Designing a minibinder against a Bacteroidota response regulatory domain-containing protein

Target sequence: MGLTIYTLELYSKNIVIVEDDIYSIKYYETLLKNTGASVTILRSGLEFIEYIKQGDRKIDFIFMDFLIPLVNGIDCIRIYRKSNKDTPIVMLTAYTSEQTKTEAYIAGCNEYVLKPVYCEKLMFLLDKYLKEETPVHLRF

Starting binder, 65 residues: EPLIVPENPKELTRAIKIEIKKRSRAAQKAMFQAFLDYLENVLGMPVDPELYEDDSDEPIEVDAQ

Predicted starting complex, target first:
């Protein structure tokens, strides 16, 4: 599982990460560097809102923290889901309560995951939601 | 070390948010360093030495609203 996930190819995908913690950012960038994905780091809820407002790039996957500056992650999800119902959103957060988890799912997240999270889990989530429909023979 | 975390997120004070973020940063730093060790020592992959740099003094931002 880990080695297969580590070699996951995500060319043409834009993965947005909303995170203000330097070690989380370093971790995501190191994990994803060989996948071919375009990785966009946004360090506040306001940056996320401004990013989706411009709409210049399709977003294929979102990792969202809850405790981020200016606009929290659950409110970011609520705002985004007003105009996009399909993009996978995984909350990765150190804050857990049954009420917060319920609110995150109601807001429209697909997964709610407590930090710290192992690389195998992160790659599993990416594979789960970003399965390329490109025929397998094109990858040989 | 116990941290009483409110069940309702609207009850999070600034002090509680700071403490949650400090604990999260410490845990994520440890996880990242373990991940680098795994890459280097188990998989034999070269790891940029700059990734091991200590950033423990960086400020922790919280929602200022």
């Amino acid at each position: 599982m880990g080695l297969t996930i580590y070699t996951l190819e995500l060319y043409s995908k834009n993965i947005v990460i909303v995170e203000d913690d330097i070690y989380s950012i370093k971790y995501y960038e190191t994990l994803l560097k060989n996948t071919g994905a375009s990785v966009t780091i946004l360090r506040s809820g306001l940056e996320f809102i401004e990013y989706i407002k411009q709409g210049d790039r399709k977003i294929d996957f979102i990792f969202m923290d809850f405790l981020i500056p200016l606009v929290n992650g659950i409110d970011c999800i609520r705002i985004y889901r007003k105009s996009n119902k399909d993009t996978p959103i995984v909350m990765l957060t150190a804050y857990t309560s049954e009420q917060t988890k319920t609110e995150a799912y109601i807001a429209g997240c697909n997964e709610y995951v407590l930090k710290p999270v192992y690389c195998e889990k992160l790659m599993f989530l990416l594979d789960k939601y970003l399965k390329e429909e490109t025929p397998v023979h094109l990858r040989f | 070390e116990p941290l009483i975390v409110p069940e309702n997120p609207k009850e999070l004070t600034r002090a509680i948010k700071i403490e949650i973020k400090k604990r999260s940063r410490a845990a994520q730093k440890a996880m990242f360093q373990a991940f680098l060790d795994y890459l280097e020592n188990v998989l034999g992959m070269p790891v940029d030495p700059e990734l091991y740099e200590d950033d423990s003094d960086e400020p922790i931002e919280v929602d200022a609203q």

All structures and effects on binding described here are computed, and none has been tested by experiment.

The binder with Val5 to Leu and Tyr38 to Phe is predicted to fall far short of the starting design. Its Val5 originally rests against target Tyr95, while Tyr38 has no consistent partner. Both mutations are conservative, yet the variant cannot be placed reliably on the target, so contacts offer no explanation. Neither is kept.

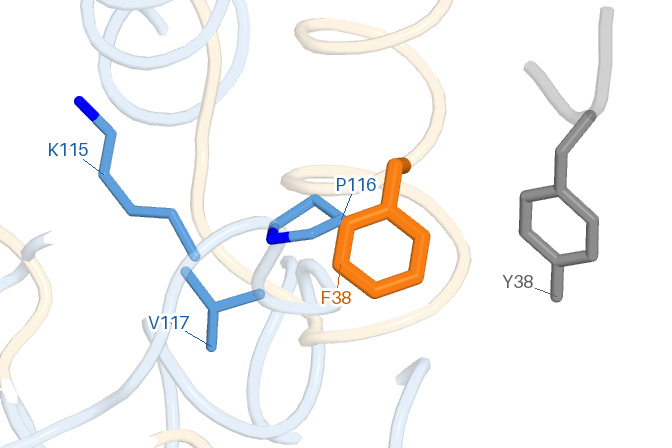
Tyr38 to Phe, overlaid on the earlier pose near target Lys115, Pro116 and Val117, with the old side chain gray, the new one orange and target residues blue. Only one of the repeated predictions is pictured each time, with dashes for its possible hydrogen bonds; the discussion ignores those that don't recur across predictions.

Changing Phe35 to Leu and Tyr38 to Phe lowers predicted affinity sharply, again leaving no dependable pose. Phe35, on the binder's helix, sits against target Tyr27, Thr30, Leu31 and Cys119. Leucine may fill this largely nonpolar patch less well, though Tyr38 to Phe is common to both setbacks. The starting design stays.

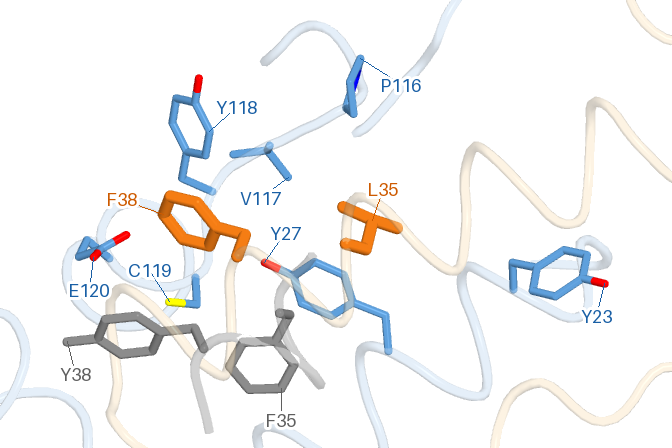
Phe35 to Leu and Tyr38 to Phe, overlaid on the earlier pose near target Tyr27, Tyr118 and Cys119.

For predicted binding, Pro9 to Tyr with Asp54 to Ala is highly detrimental. The binder's loop residue Pro9 lies against target Phe66 and Gln99, while Asp54 only grazes target Tyr23. Replacing a compact, rigid proline could unsettle the loop, but no clear pose emerges to show this. The pair is dropped.

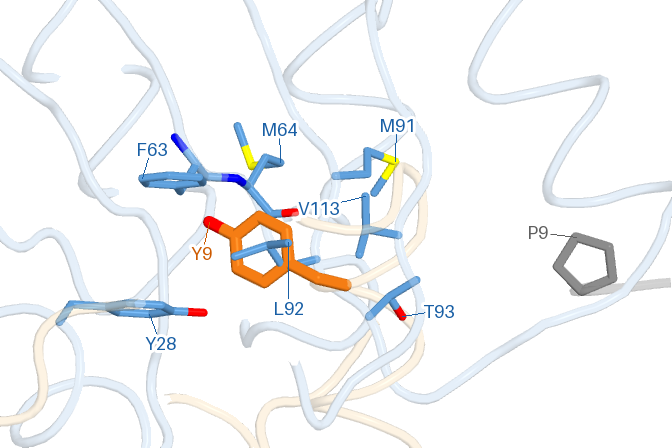
Pro9 to Tyr, overlaid on the earlier pose near target Tyr28, Phe63 and Met91.

The predicted affinity of the Leu12 to Ile, Phe32 to Ser variant comes out behind the starting design, which stands. Ile12 still touches target Tyr95. On the binder's helix, Phe32 covers target Lys26 and Tyr27, whereas serine reaches only Tyr27. The lost nonpolar surface plausibly outweighs the contacts gained elsewhere.

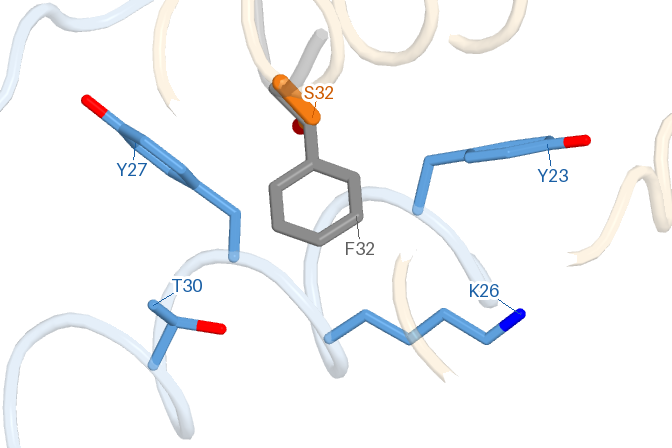
Phe32 to Ser, with target Tyr23, Lys26, Tyr27 and Thr30.

With Glu7 to Ser and Arg25 to Lys, predicted binding goes down steeply, and the variant is discarded. The binder's Glu7 hydrogen-bonds to target Ser97 and the backbone of Glu98 and Gln99. Its Arg25 forms a salt bridge with target Asp21 and leans on Tyr23. Serine has less reach and lysine lacks arginine's flat, branched tip, but without a reliable pose either could be responsible.

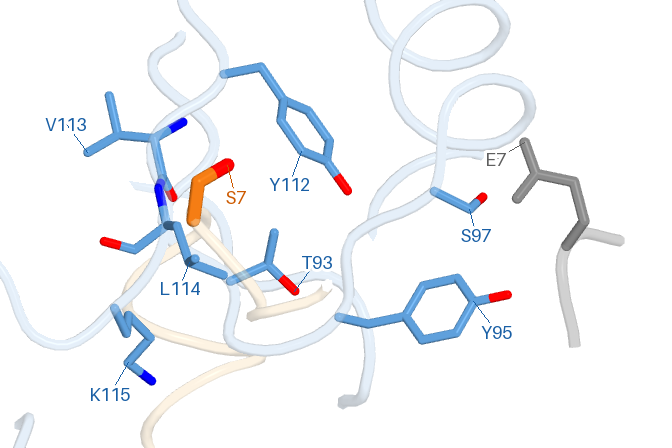
Glu7 to Ser, overlaid on the earlier pose near target Tyr95 and Ser97.

The binder with Val5 to Leu and Ser24 to Asn is predicted to outbind the starting design. Leu5 keeps the contact with target Tyr95. On the binder's helix, Ser24 only skims target Ala94 and Lys115, while the longer asparagine settles against Ala94. The binder's Pro9 and Ile20 also gain contacts with target Tyr95 and Ala94, respectively, suggesting a closer fit there. Both mutations carry forward in the best design so far, and leucine alone seems unlikely to explain the first variant's loss.

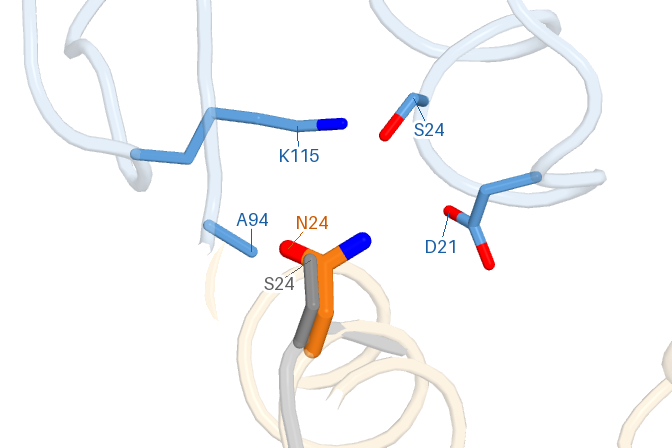
Ser24 to Asn, with target Asp21, Ser24, Ala94 and Lys115.

Mutating Glu7 to Gln and Asp63 to Asn lowers predicted affinity, so neither is kept. Gln7 loses the hold on target residues 97 to 99, and its loop neighbors lose contacts with target Tyr95 and Gln99. Asn63 still hydrogen-bonds to the backbone of target Leu70 but no longer nestles against it or Pro69. Glutamate's carboxylate, a strong acceptor for backbone NH groups, may anchor the binder's N-terminal loop.

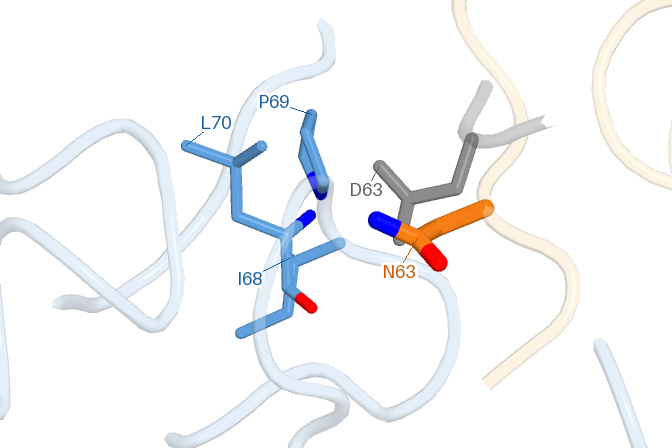
Asp63 to Asn, with target Ile68, Pro69 and Leu70.

As far as predicted binding goes, Phe32 to His with Phe35 to Gly is detrimental. His32 retains target Lys26 and Tyr27 and adds Tyr23, but Gly35 gives up the whole patch around target Tyr27, Thr30, Leu31 and Cys119. Glycine also tends to destabilize helices, making it the likelier cause. Both phenylalanines stay.

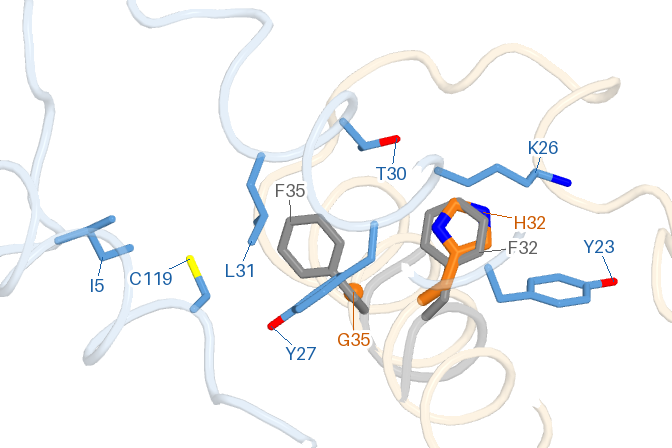
Phe32 to His and Phe35 to Gly, with target Lys26, Tyr27, Thr30, Leu31 and Cys119.

The Asp55 to Tyr, Glu61 to Val variant comes out ahead of the best design so far in predicted affinity. In the binder's C-terminal loop, Tyr55 preserves the contacts with target Ile22 and Tyr23 and trades a salt bridge to Lys26 for packing against it. Glu61 hovers near target Asp20, a like charge, and Pro69, whereas valine sits on Pro69. Added nonpolar contact and reduced repulsion may both help, and both mutations are carried forward.

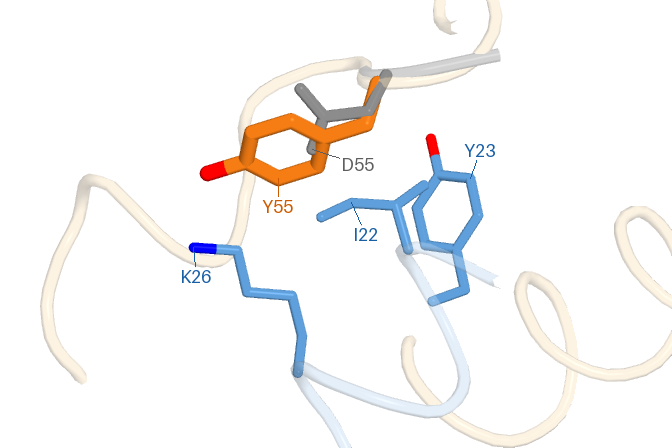
Asp55 to Tyr, with target Ile22, Tyr23 and Lys26.

With Phe32 to Leu and Tyr38 to Phe, predicted binding goes down. Leu32 still meets target Lys26 and Tyr27 and adds Tyr23, but Phe38 loses a contact that Tyr38 now makes with target Leu3. The binder's distant Glu7 and Pro9 also shed contacts, for no evident reason. The pair is set aside.

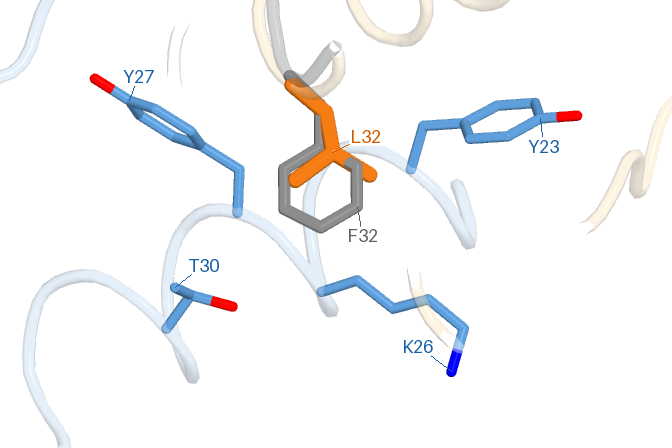
Phe32 to Leu, with target Tyr23, Lys26, Tyr27 and Thr30.

The binder with Arg25 to Leu and Leu39 to Met is predicted to trail the best design so far by a wide margin and is dropped. No trustworthy pose emerges. Leucine cannot form Arg25's salt bridge to target Asp21, while Leu39 only brushes target Ile5 and Thr30. Since the lysine variant also fared badly, this site may need arginine's shape as well as its charge.

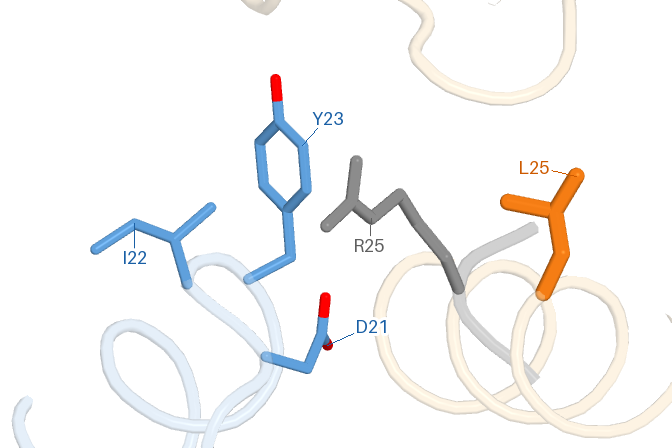
Arg25 to Leu, with target Asp21, Ile22 and Tyr23.

Changing Lys29 to Arg and Asp54 to Ile cuts predicted affinity severely, and neither is retained. Both binder residues meet target Tyr23, Lys29 by packing and Asp54 now by a hydrogen bond. Isoleucine's side chain cannot make that bond, and arginine may fit differently, but the uncertain pose leaves the cause open.

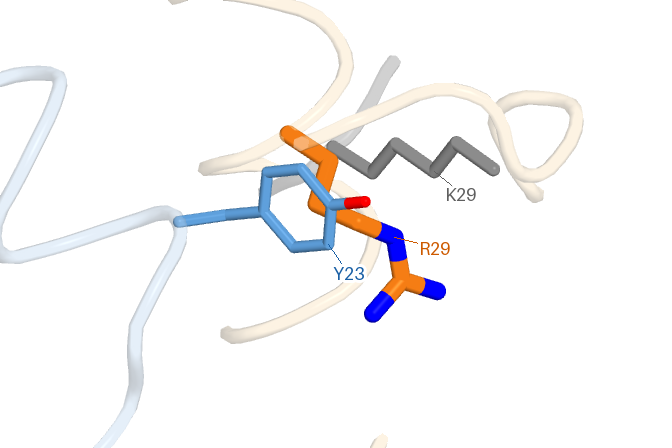
Lys29 to Arg, overlaid on the earlier pose beside target Tyr23.

In terms of predicted binding, Tyr38 to Ile with Ser56 to Val is strongly detrimental. Ile38 loses target Leu3, and Val56 loses the backbone hydrogen bond to target Tyr23, perhaps because a branched side chain shifts the loop. Binder residues 5 to 7 also lose contacts with target Tyr95 and Ser97, which the local changes do not explain. The variant is discarded.

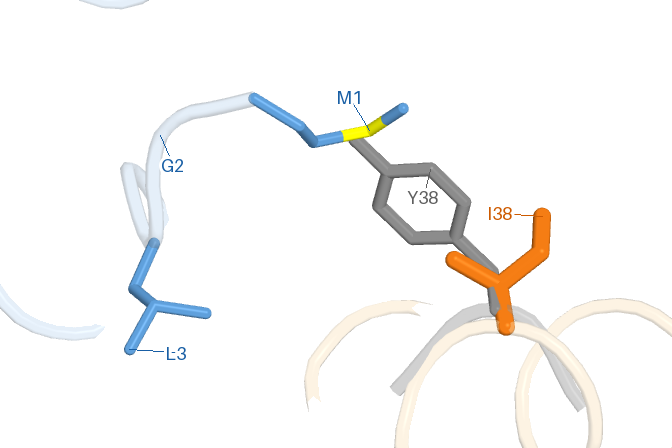
Tyr38 to Ile, with target Met1, Gly2 and Leu3.

The predicted affinity of the Pro9 to Met, Tyr55 to Leu variant comes out far behind the best design so far, which stands. Leu55 keeps tyrosine's partners, but Met9 loses target Phe66, Tyr95 and Gln99, and the binder's Glu7 and Asn8 lose bonds to Gln99. As with the earlier tyrosine at position 9, proline's rigid ring may be what is missing.

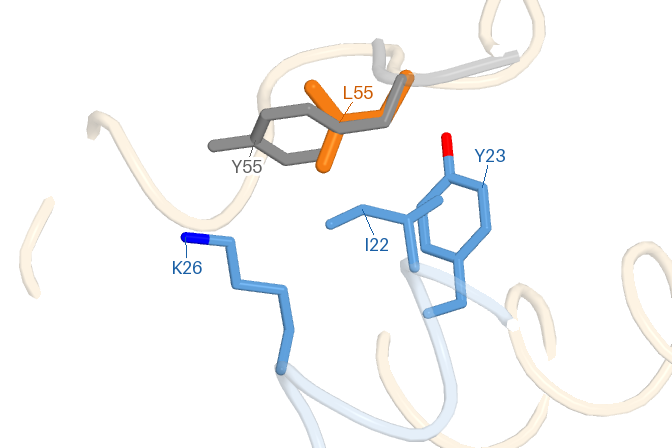
Tyr55 to Leu, with target Ile22, Tyr23 and Lys26.

With Lys21 to Pro and Met31 to Tyr, predicted binding drops steeply and no convincing pose remains. The binder's Lys21 pairs with target Asp20 and hydrogen-bonds to the backbone of Leu67, while Met31 fits against target Tyr27, Pro116 and Tyr118. Proline removes the charge and can kink a helix, and tyrosine may crowd methionine's niche. Neither is kept.

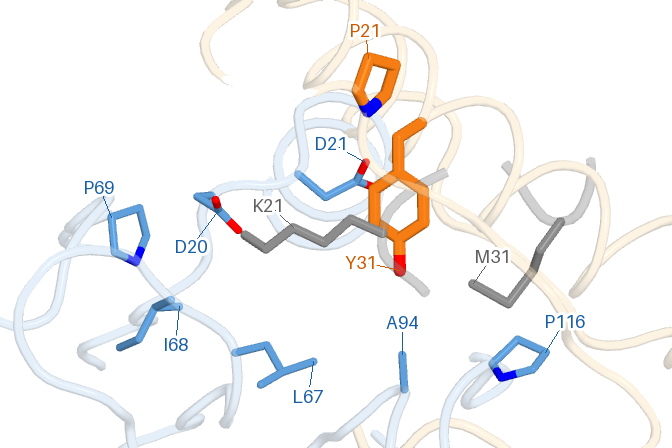
Met31 to Tyr and Lys21 to Pro, overlaid on the earlier pose near target Asp20, Leu67 and Pro116.

The binder with Asn8 to Met and Leu51 to Ile is predicted to bind far more weakly than the best design so far and is dropped. Position 51 hardly meets the target either way. Asn8 hydrogen-bonds to target Gln99, whereas methionine moves to Tyr95 and Thr96. Binder residues 5 to 7 lose contacts too, suggesting that the loop slips out of register.

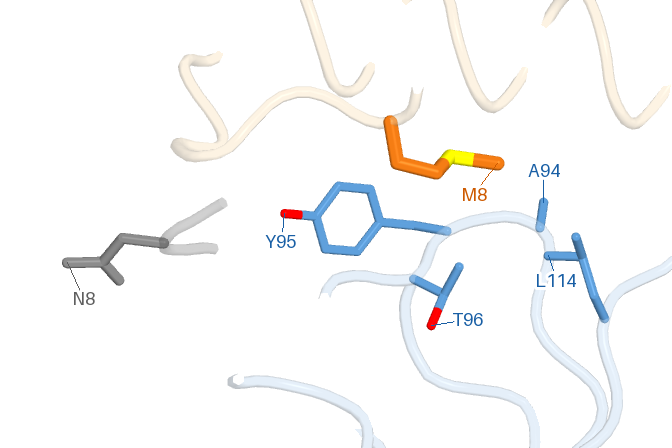
Asn8 to Met near target Ala94, Tyr95 and Thr96, with the old binder overlaid on the new pose.

Mutating Met31 to Ile and Asp63 to Arg reduces predicted affinity, so both are set aside. Ile31 keeps target Tyr27, Pro116 and Tyr118, while Arg63 keeps target Leu70 but loses Pro69. The binder's Glu7 and Asn8 also loosen their hold on target Gln99. These modest changes point to no single cause.

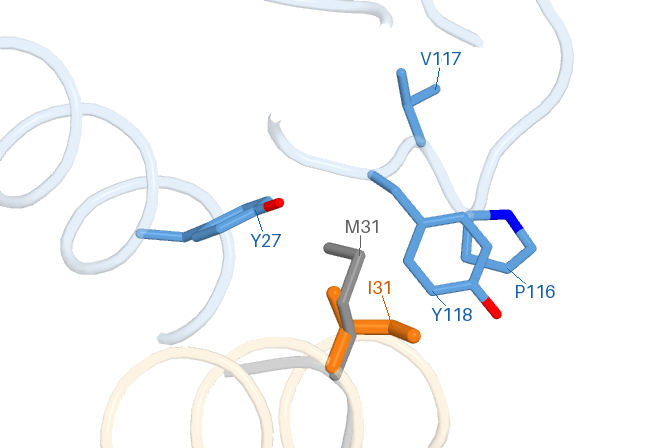
Met31 to Ile, with target Tyr27, Pro116, Val117 and Tyr118.

For predicted binding, Asn8 to His with Ile20 to Glu is detrimental. His8 touches target Gln99 but loses the hydrogen bond. On the binder's helix, Ile20 spans target Leu67, Ala94 and Tyr95, whereas glutamate retains only Leu67. A charge probably suits this nonpolar patch poorly, and the pair is not kept.

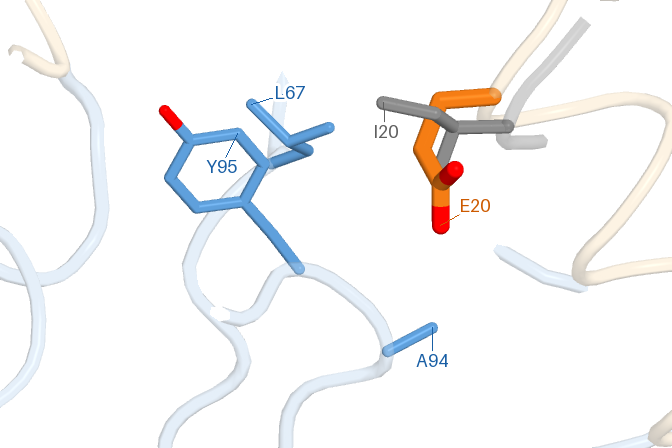
Ile20 to Glu, with target Leu67, Ala94 and Tyr95.

The Phe32 to Trp, Leu51 to Ile variant comes out far behind the best design so far in predicted affinity and is discarded. Trp32 adds target Tyr23 and Thr30 to Lys26 and Tyr27, while Ile51 has no lasting contact. Elsewhere, binder Asn8 loses its hydrogen bond to target Gln99, and binder Glu58 its salt bridge to target Arg43. The larger ring may shift the binder, although Leu51 to Ile also appeared in an earlier large loss.

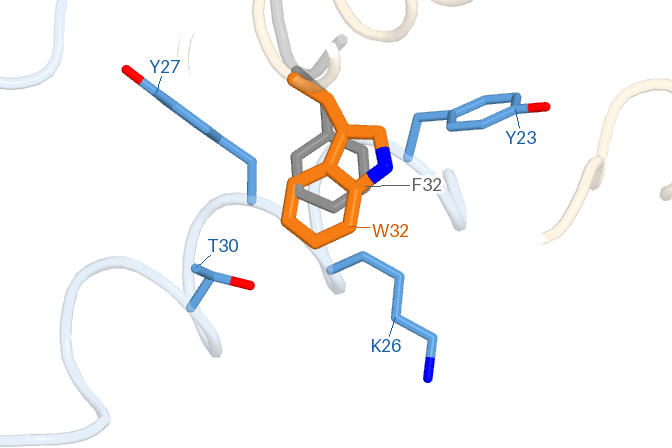
Phe32 to Trp, with target Tyr23, Lys26, Tyr27 and Thr30.

The best design overall carries Val5 to Leu, Ser24 to Asn, Asp55 to Tyr and Glu61 to Val. It is predicted to bind far better than the starting design, with a confidently modeled interface.

Final sequence: EPLILPENPKELTRAIKIEIKKRNRAAQKAMFQAFLDYLENVLGMPVDPELYEDYSDEPIVVDAQ

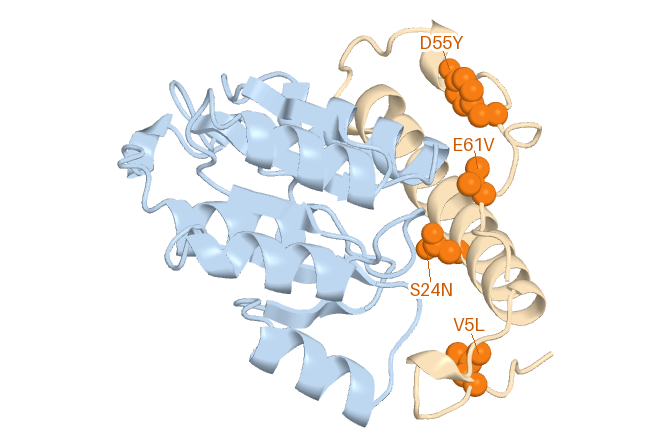
The final complex, with the target pale blue, the binder pale orange and side chains that differ from the start as orange spheres.

Because every variant pairs two mutations, preferences at single positions remain inferences. On the binder's helix, the predictions favor nonpolar side chains: Ile20 against target Leu67, Ala94 and Tyr95, and Met31, Phe32 and Phe35 around target Tyr27, with Tyr38 reaching target Leu3. Every variant replacing Phe32 loses ground, even those touching more residues. The helix also appears to need Lys21 and Arg25 opposite target Asp20 and Asp21, with Asn24 against target Ala94.

In the binder's N-terminal loop, the predictions favor Leu5 against target Tyr95, Glu7 and Asn8 hydrogen-bonding around target Gln99, and a rigid Pro9. In the C-terminal loop, they favor Asp54, Tyr55 and Ser56 around target Tyr23, nonpolar Val61 on target Pro69, and Asp63 beside target Leu70. They argue against glycine or proline at the helix's contact positions, a charge at position 20, and any mutation that sacrifices the salt bridges to the target's aspartates or the hydrogen bonds holding the loops in place.